Target, an AsnC family transcriptional regulator from Bacillota: MDHIDKEIIKILEQNGRVSHEEIAKRLHLSRPAIHKRIENLEQEGIITGYKALIDWRKVTPCIRCLIFLKINGSYFAKIAEEIAGLDMDGVVVEECHRLAGEWCVLLKTRISSPEDTTKILDRVWKFDGIIETSTTFVIDTVL

Starting antibody Fv, with the heavy and light chains each numbered sequentially: VH: QVQLVQSGAEVKKPGSSVKVSCKASGGTLGGHPISWVRQAPGQGLEWMGGIVALLGEINYAQKFQGRVTITADESSAYMELSSLRSEDTAVYYCATGRSNRAYNPLHYWGQGTLVTVSS VL: DIQMTQSPSTLSASVGDRVTITCRASQNIGKIVAWYQQKPGKAPNLLIYKAYLLVTGVPSRFSGSGSGTEFTLTISSLQPDDLATYYCQQFYELPTFGQGTKVEVK

Computed backbone of the complex, before any changes:
């Protein structure tokens, strides 16, 4: 990956809908050259996909809930499968991260109401390998 | 390492109400779950109810539904038991777990509050 | 409500004995059980939760086992400090306690 590829990535990171023609203009390259580079970045898994950034509060009332899990580490793969298979009204798991330190897993969720956290917590406590949970809500997002 | 400090012992007449308070020694409960457990003299432990202020959730044991009211503010939790009878003579404990969850193992306990109901 | 039934109600044992207390749930609760120790005039202390997880600072002679409806608290070698009443508790749904097991000196 060269300097041109890094510049393409910076442009797309700011606006994933920018045309290849506009990128070519900015970088002083041909449109086919930009197309080929982007195609390669996608095929190599450097660009993993594109999606809309959504302000879900304008779509439907919701809040973000953060759930930290303390687990027996040997159970991580099973717990990750259980989380990937969750299907619950009023709860969407947006991200699941393995953490270093005291807390082992972070779930970033979008919920319809604070009471819906009971649904996911009750399910999580039934997983093998769960030792403890800690829950908090995002009340403001600064960046 | 939470310390829970409860209000002092009370003597009550049948038919009256009692309100027991529970305060975290650090000055704030911070939305932490609080359970209330009682123990009559020579008897076992009995879970009465609990509050998880962060989740907006209050739960009562069926036996106490309609007589117990559990509330909390930033620094304290409260349990009020109405229509007192002699059978309500007990030590009343507040207790908490580590999880922001309605039903927890109870890691930390208050010192207990003796409530005596006598005519 | 889920009923928790302990046995025995009273247990007489000598220092050094292996002590076993059992708790039966009225329905399958997985491993969602806790064990408490209570000495006279004091609040209970949590010993074990999730059937087998030992609380930090609890002596290793205490252990727990079981799943489903049958649960066991074991003291591998009874010490004088272990003379107390022991309670199981489910936290699968609205919590309930067993009736207690008093451990006495034989």
């Amino acid at each position: 990956m060269d300097h041109i590829d890094k510049e393409i990535i910076k442009i797309l990171e700011q606006n994933g809908r920018v045309s290849h023609e506009e990128i070519a203009k900015r970088l002083h390259l041909s449109r086919p050259a930009i197309h080929k580079r982007i195609e390669n970045l996608e095929q190599e898994g450097i660009i993993t996909g594109y999606k809309a950034l959504i302000d879900w509060r304008k779509v439907t009332p919701c809040i973000r809930c953060l759930i930290f899990l303390k687990i027996n580490g040997s159970y991580f793969a099973k717990i990750a499968e259980e989380i990937a298979g969750l299907d619950m009204d009023g709860v969407v798991v947006e991200e699941c991260h393995r953490l270093a330190g005291e807390w082992c897993v972070l779930l970033k969720t979008r919920i319809s109401s604070p009471e819906d956290t009971t649904k996911i917590l009750d399910r999580v406590w039934k997983f093998d390998g769960i030792i403890e949970t800690s829950t908090t809500f995002v009340i403001d997002t600064v960046l | 390492q939470v310390q829970l400090v409860q209000s002092g012992a009370e003597v009550k007449k049948p038919g009256s109400s009692v309100k027991v308070s529970c305060k975290a020694s650090g000055g704030t409960l911070g939305g932490h779950p609080i359970s209330w457990v009682r123990q009559a003299p020579g008897q076992g432990l009995e879970w009465m109810g609990g509050i998880v202020a962060l989740l907006g959730e209050i739960n009562y044991a069926q036996k106490f539904q309609g007589r117990v009211t559990i509330t909390a503010d930033e620094s304290s939790a409260y349990m009020e038991l109405s229509s007192l009878r002699s059978e309500d003579t007990a030590v009343y404990y507040c207790a908490t777990g580590r999880s922001n969850r309605a039903y927890n193992p109870l890691h930390y306990w208050g010192q207990g509050t003796l409530v005596t109901v006598s005519s | 409500d889920i009923q928790m039934t302990q046995s025995p109600s009273t247990l007489s044992a000598s220092v050094g004995d292996r002590v076993t207390i059992t708790c039966r749930a009225s329905q399958n609760i997985g491993k969602i059980v806790a064990w408490y120790q209570q000495k006279p005039g004091k609040a209970p202390n949590l010993l074990i939760y999730k059937a087998y997880l030992l609380v930090t600072g609890v002596p290793s002679r205490f252990s727990g086992s079981g799943s489903g409806t049958e649960f066991t608290l074991t003291i591998s070698s009874l010490q004088p400090d272990d003379l107390a009443t022991y309670y199981c508790q489910q936290f699968y749904e609205l919590p309930t306690f067993g009736q207690g097991t008093k451990v006495e000196v034989k």

All structures and binding outcomes described here were computed, and none was measured experimentally.

## Step 1: heavy R101Y

Heavy Arg101, in CDR-H3, was replaced with tyrosine; its original contacts were unknown because the starting design could not be placed reliably on the target. The variant gained greatly in predicted affinity and became the best design so far. Heavy Tyr101 lay against target Leu121, Asp122 and Trp125 and hydrogen-bonded to Asp122. An aromatic ring with a polar tip probably suited this partly hydrophobic helical surface.

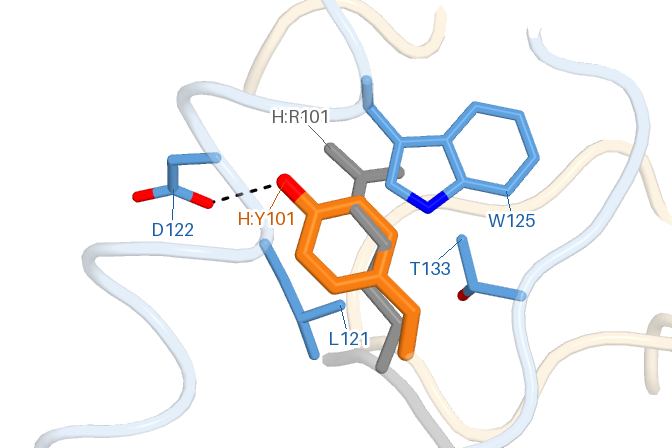
Heavy R101Y beside target Leu121, Asp122, Trp125 and Thr133, with the old side chain gray, the new one orange and target residues blue. In every panel, a dashed line is a polar contact in that particular model; the description keeps to bonds found in a majority of the models.

## Step 2: heavy Y101R, light I32L

Heavy Tyr101, which touched target Leu121, Asp122 and Trp125, reverted to arginine, while light Ile32, a CDR-L1 contact of target Lys126, became leucine. The pair appeared to leave predicted affinity far lower. No dependable binding mode remained. Removing the tyrosine was a plausible cause, although the leucine's contribution was not isolated.

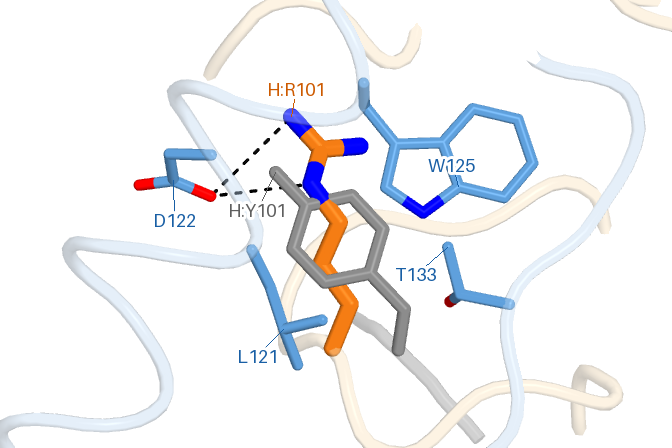
Heavy Y101R with target Leu121, Asp122, Trp125 and Thr133.

## Step 3: light Y92E

Light Tyr92, in CDR-L3, rested against target Lys126 and hydrogen-bonded to it through its own backbone. Introducing glutamate decreased predicted affinity. Light Glu92 formed a salt bridge with that lysine, and light Tyr49 gained a hydrogen bond to the target Ile131 backbone. However, light Ile32 lost contact with target Lys126, as did heavy Glu57 with target Thr118. The lost packing may have outweighed the polar gains in this design.

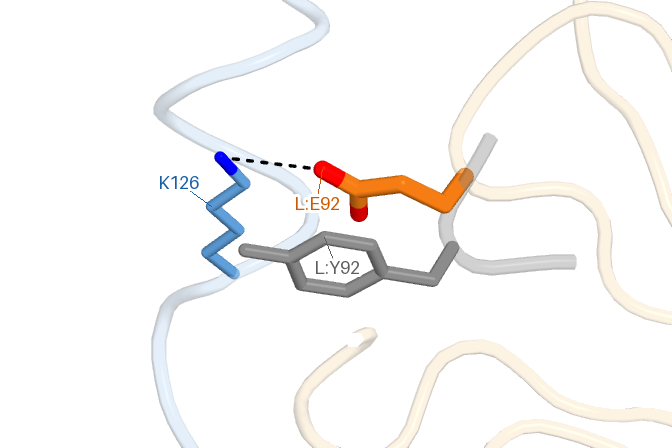
Light Y92E beside target Lys126.

## Step 4: heavy L55F, heavy G56R

In CDR-H2, heavy Leu55, which contacted target Thr117 and Phe137, became phenylalanine, and heavy Gly56, which grazed target Glu115, became arginine. The variant gained predicted affinity, and both substitutions were carried forward. Heavy Phe55 kept the leucine's contacts and added target Leu121 and Thr135, while heavy Arg56 met target Pro114 and formed a salt bridge with Glu115. Broader hydrophobic coverage, charge pairing or both could have been responsible.

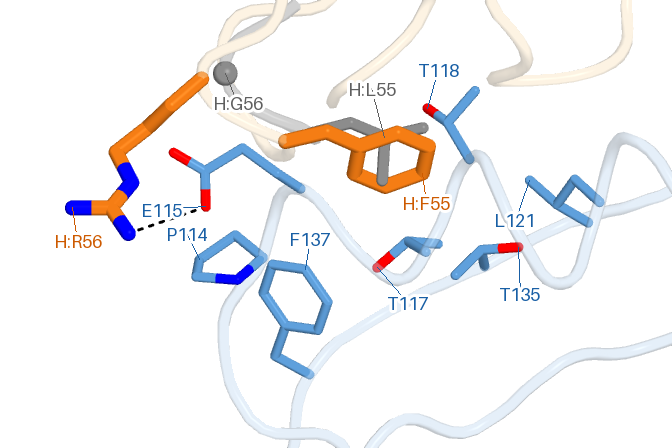
Heavy L55F and G56R with target Pro114, Glu115, Thr117, Thr118, Leu121, Thr135 and Phe137.

## Step 5: heavy S99K, light Y49Q

Heavy Ser99 in CDR-H3 became lysine, and light Tyr49 in the framework became glutamine. They had touched target Thr133 and Ile131, respectively, each hydrogen-bonding to its partner's backbone. The substitutions seemed to leave modelled affinity much lower. The complex could no longer be predicted with confidence. Lysine may have crowded the target strand, or glutamine may have replaced the ring poorly.

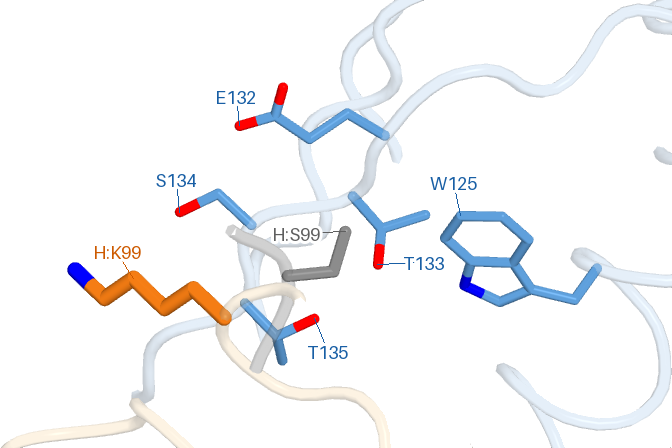
Heavy S99K, superimposed on the earlier design's pose, with target Trp125 and Glu132 through Thr135.

## Step 6: heavy S99G, heavy Y101W

Heavy Ser99, hydrogen-bonded to the target Thr133 backbone, became glycine, and heavy Tyr101, seated on target Leu121, Asp122 and Trp125, became tryptophan. Introducing both reduced computed affinity. Tryptophan reproduced the tyrosine's contacts, whereas glycine gave up target Thr133 and made a backbone hydrogen bond to target Glu132. This suggested that the missing serine hydroxyl mattered, though this step alone could not establish it.

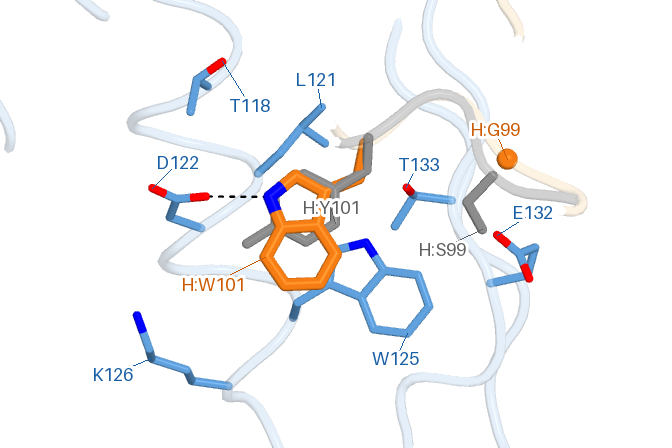
Heavy Y101W and S99G with target residues including Leu121, Asp122, Trp125, Glu132 and Thr133.

## Step 7: heavy Y101R

Arginine again replaced heavy Tyr101 at target Leu121, Asp122 and Trp125, this time alone and with the CDR-H2 substitutions present. The variant lost predicted affinity. Arginine still reached the two hydrophobic residues and formed a salt bridge with the aspartate. Elsewhere, packing was lost between heavy Ser99 and target Thr133 and between light Tyr49 and target Ile131, along with the hydrogen bond from light Tyr92 to target Lys126. A rigid ring may have supported the surrounding interface better than a flexible chain.

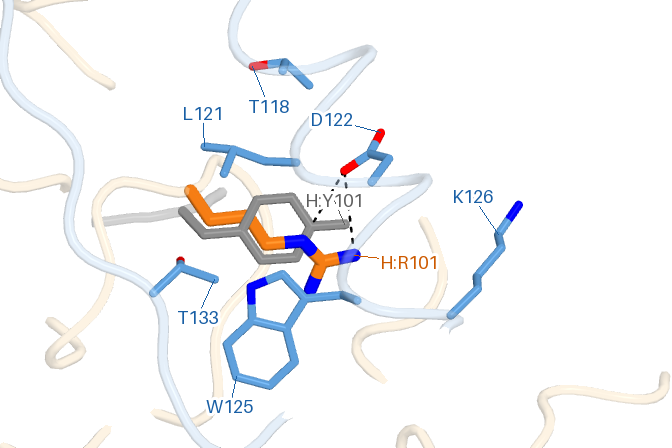
Heavy Y101R among target Thr118, Leu121, Asp122, Trp125, Lys126 and Thr133.

## Step 8: light L53R, light Y92E

Light Leu53, a CDR-L2 contact of target Ile131, became arginine, and light Tyr92, against target Lys126, became glutamate. Together they appeared to leave predicted affinity far lower. Arginine stayed on target Ile131, but glutamate scarcely reached Lys126. Light Ile32 also lost that lysine, and light Lys50 and Phe91 lost interactions with target Trp125, although heavy Arg56 gained packing against target Glu115. The new charges may have unsettled the light chain's fit.

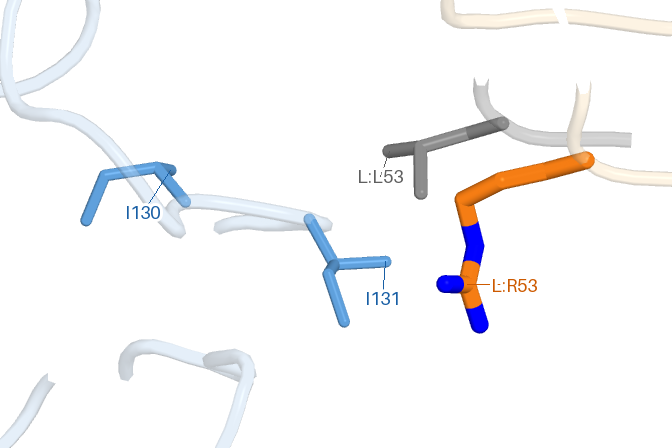
Light L53R beside target Ile130 and Ile131.

## Step 9: heavy R98W, heavy Y101R

In CDR-H3, heavy Arg98, which lay against target Glu132, became tryptophan, and heavy Tyr101, on target Leu121, Asp122 and Trp125, became arginine. Introducing the pair sharply decreased predicted affinity. The binder's placement became uncertain, which had not happened with Y101R alone in step 7. Putting a bulky neutral ring beside the target glutamate therefore probably added to the damage.

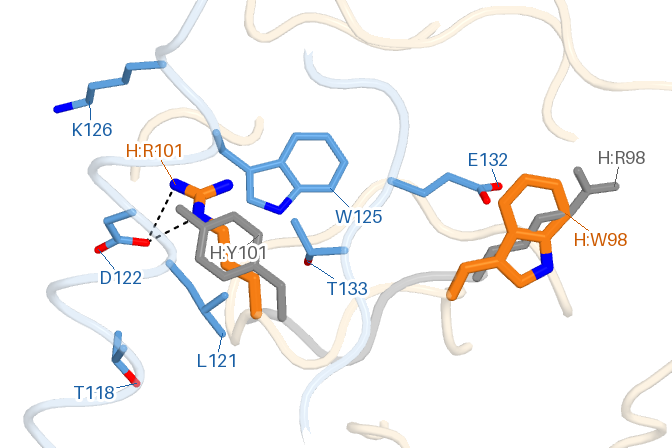
Heavy Y101R and R98W with target residues including Leu121, Asp122, Trp125 and Glu132.

## Step 10: heavy L54M

Heavy Leu54, a CDR-H2 contact of target Phe137, became methionine. The variant roughly kept its predicted affinity and was not adopted. Methionine touched the same ring, suggesting that either medium-sized hydrophobic side chain could serve.

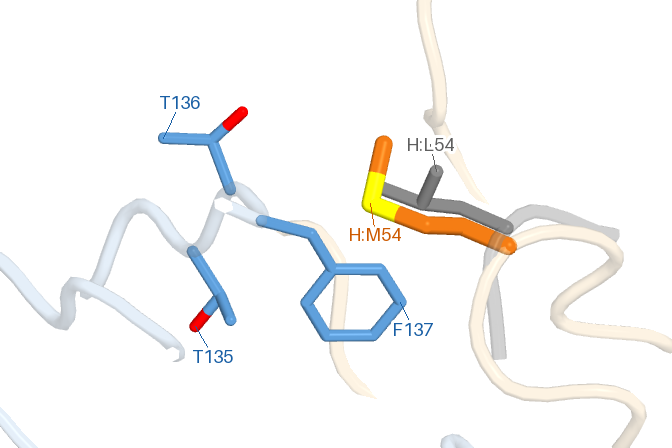
Heavy L54M beside target Thr135, Thr136 and Phe137.

## Step 11: heavy Y101W

Heavy Tyr101, on target Leu121, Asp122 and Trp125, became tryptophan with no accompanying substitution. This seemed to leave modelled affinity about where it was, and tyrosine was retained. Tryptophan preserved all three contacts and the hydrogen bond to target Asp122, consistent with a preference for an aromatic hydrogen-bond donor. The loss in step 6 thus most likely arose from heavy S99G.

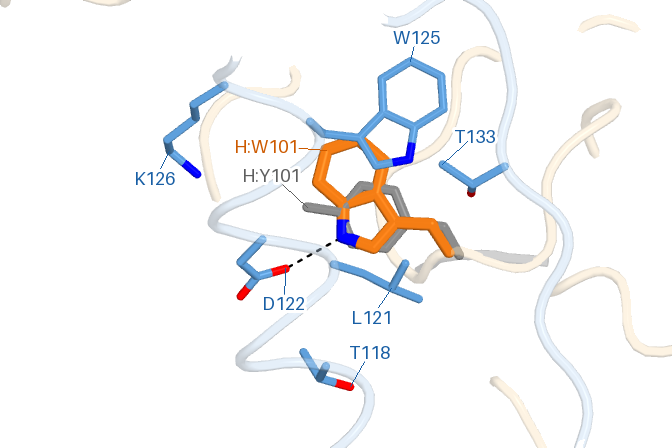
Heavy Y101W among target Thr118, Leu121, Asp122, Trp125, Lys126 and Thr133.

## Step 12: heavy N100V, heavy Y103D

In CDR-H3, heavy Asn100, which touched target Thr135 and hydrogen-bonded to its backbone, became valine. Heavy Tyr103, in marginal contact with target Asp122, became aspartate. Introducing both greatly decreased computed affinity. No reliable complex emerged. Valine could not form side-chain hydrogen bonds, and the new aspartate may have repelled target Asp122, but the two effects were not separated.

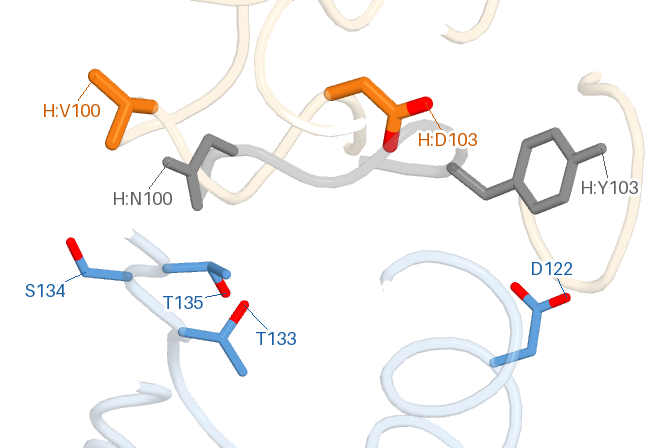
Heavy N100V and Y103D, superimposed on the earlier design's pose, with target Asp122, Thr133, Ser134 and Thr135.

## Step 13: light Y92E

Light Tyr92, against target Lys126, again became glutamate, now as the sole change to the step 4 design. The variant approximately kept its predicted affinity and was not carried forward. The salt bridge to target Lys126 formed without the losses elsewhere seen in step 3, perhaps compensating for the missing ring. The large drop in step 8 therefore pointed to light L53R, alone or combined with Y92E.

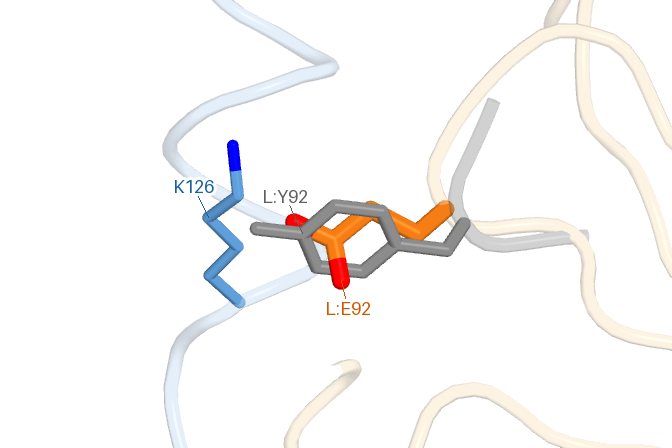
Light Y92E with target Lys126.

## Step 14: heavy N100D, light Y49M

Heavy Asn100 became aspartate, and light Tyr49 became methionine. They had contacted target Thr135 and Ile131, respectively, including hydrogen bonds to the target backbone. The pair appeared to leave predicted affinity higher, and the variant became the best design so far. Heavy Asp100 kept the bond to the Thr135 backbone, added hydrogen bonds to the target Thr133 and Thr135 side chains, paired backbones with Thr133, and lay against Thr133 and Ser134. Light Met49 lost the tyrosine's hydrogen bond but touched both target Trp125 and Ile131, while heavy Ser99 shifted its packing from target Thr133 to Trp125. Either the richer polar network or the added hydrophobic contact could have explained the gain.

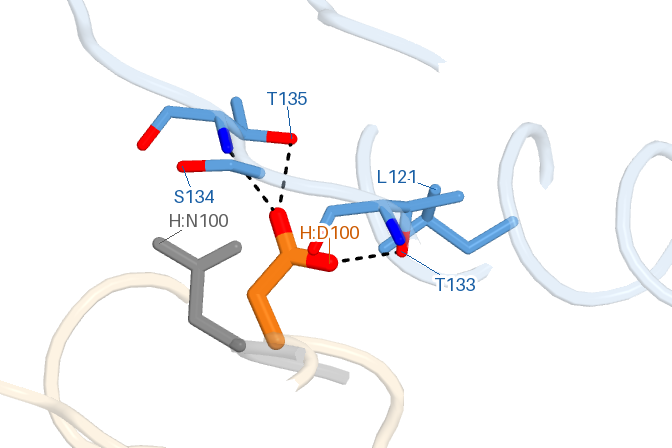
Heavy N100D with target Leu121, Thr133, Ser134 and Thr135.

## Step 15: heavy S99V, heavy Y101I

Heavy Ser99, which touched target Trp125 and bonded to the Thr133 backbone, became valine. Heavy Tyr101, on target Leu121, Asp122 and Trp125, became isoleucine. Introducing these substitutions lowered predicted affinity substantially. Hydrophobic contacts persisted, but both positions lost their hydrogen bonds, and heavy Arg98 and Asp100 rearranged their bonding along the target strand. Packing alone was apparently insufficient at one or both sites.

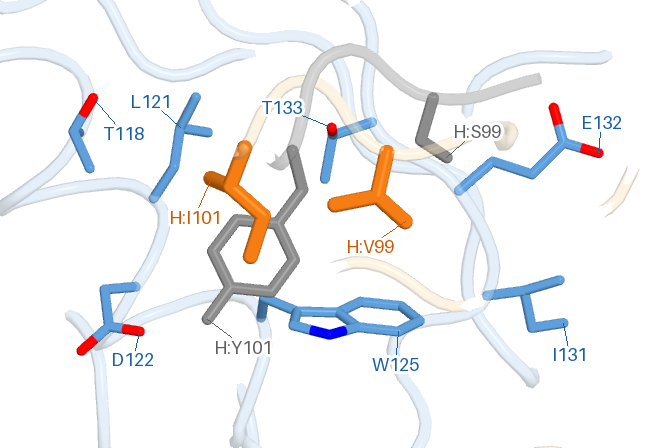
Heavy Y101I and S99V with target residues including Leu121, Asp122, Trp125 and Thr133.

## Step 16: light I32R, light Y52F

Light Ile32, against target Lys126, became arginine, and light Tyr52 in CDR-L2, which brushed target Asn72 and Tyr75, became phenylalanine. The variant lost predicted affinity. Light Arg32 contacted target Trp125 and hydrogen-bonded to its backbone, while light Phe52 made no persistent contact. Light Met49 lost target Trp125 and Ile131, and light Lys50 lost its bond to the target Phe127 backbone. The longer arginine may have displaced these neighbours, although Y52F could also have contributed.

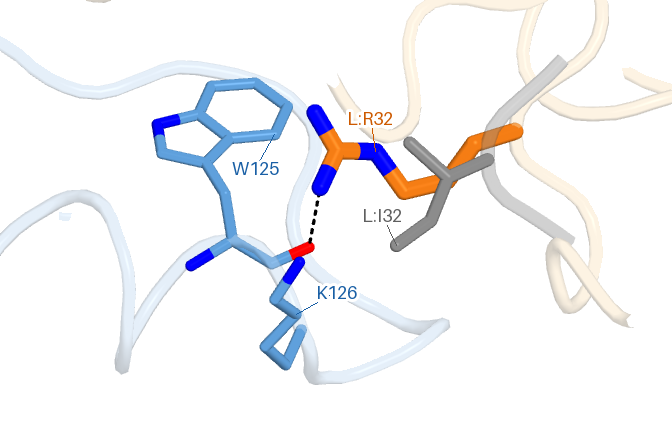
Light I32R beside target Trp125 and Lys126.

## Final design and target preferences

The best design overall came from step 14 and carried heavy L55F, G56R, N100D and R101Y with light Y49M. Its predicted affinity was far above that of the starting design, and its interface was modelled with moderate confidence.

Final sequence: VH: QVQLVQSGAEVKKPGSSVKVSCKASGGTLGGHPISWVRQAPGQGLEWMGGIVALFREINYAQKFQGRVTITADESSAYMELSSLRSEDTAVYYCATGRSDYAYNPLHYWGQGTLVTVSS VL: DIQMTQSPSTLSASVGDRVTITCRASQNIGKIVAWYQQKPGKAPNLLIMKAYLLVTGVPSRFSGSGSGTEFTLTISSLQPDDLATYYCQQFYELPTFGQGTKVEVK

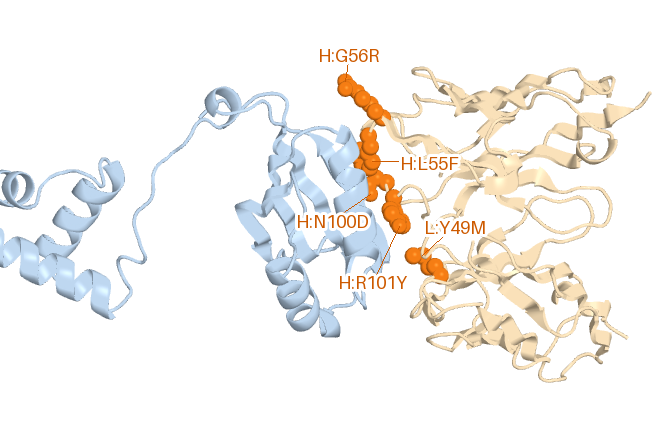
The whole final complex, with the target pale blue, the binder pale orange and side chains differing from the start as orange spheres.

The predictions favored an interface centred on CDR-H3. Heavy position 101 was best served by an aromatic hydrogen-bond donor, tyrosine or tryptophan, against target Leu121, Asp122 and Trp125. Small polar residues, heavy Ser99 and Asp100, suited the target strand from Thr133 to Thr135, with heavy Arg98 beside target Glu132.

In CDR-H2, they favored leucine or methionine at heavy 54 and phenylalanine at heavy 55 around target Phe137, with heavy Arg56 near target Pro114 and Glu115. Hydrophobic light Met49, Leu53 and Phe91 covered target Trp125 and Ile131, light Ile32 and Tyr92 met target Lys126, and light Lys50 bonded to the nearby target backbone. Heavy Phe55 and Arg56 were supported only as a pair, as were heavy Asp100 and light Met49.

The predictions argued against arginine at heavy 101 and found no benefit in glutamate at light 92, so a new salt bridge was not sufficient. With less certainty, because the substitutions came in pairs, they also disfavored replacing heavy Arg98 or Ser99, placing branched aliphatic residues at heavy 99 to 101, and introducing arginine at light 32 or 53.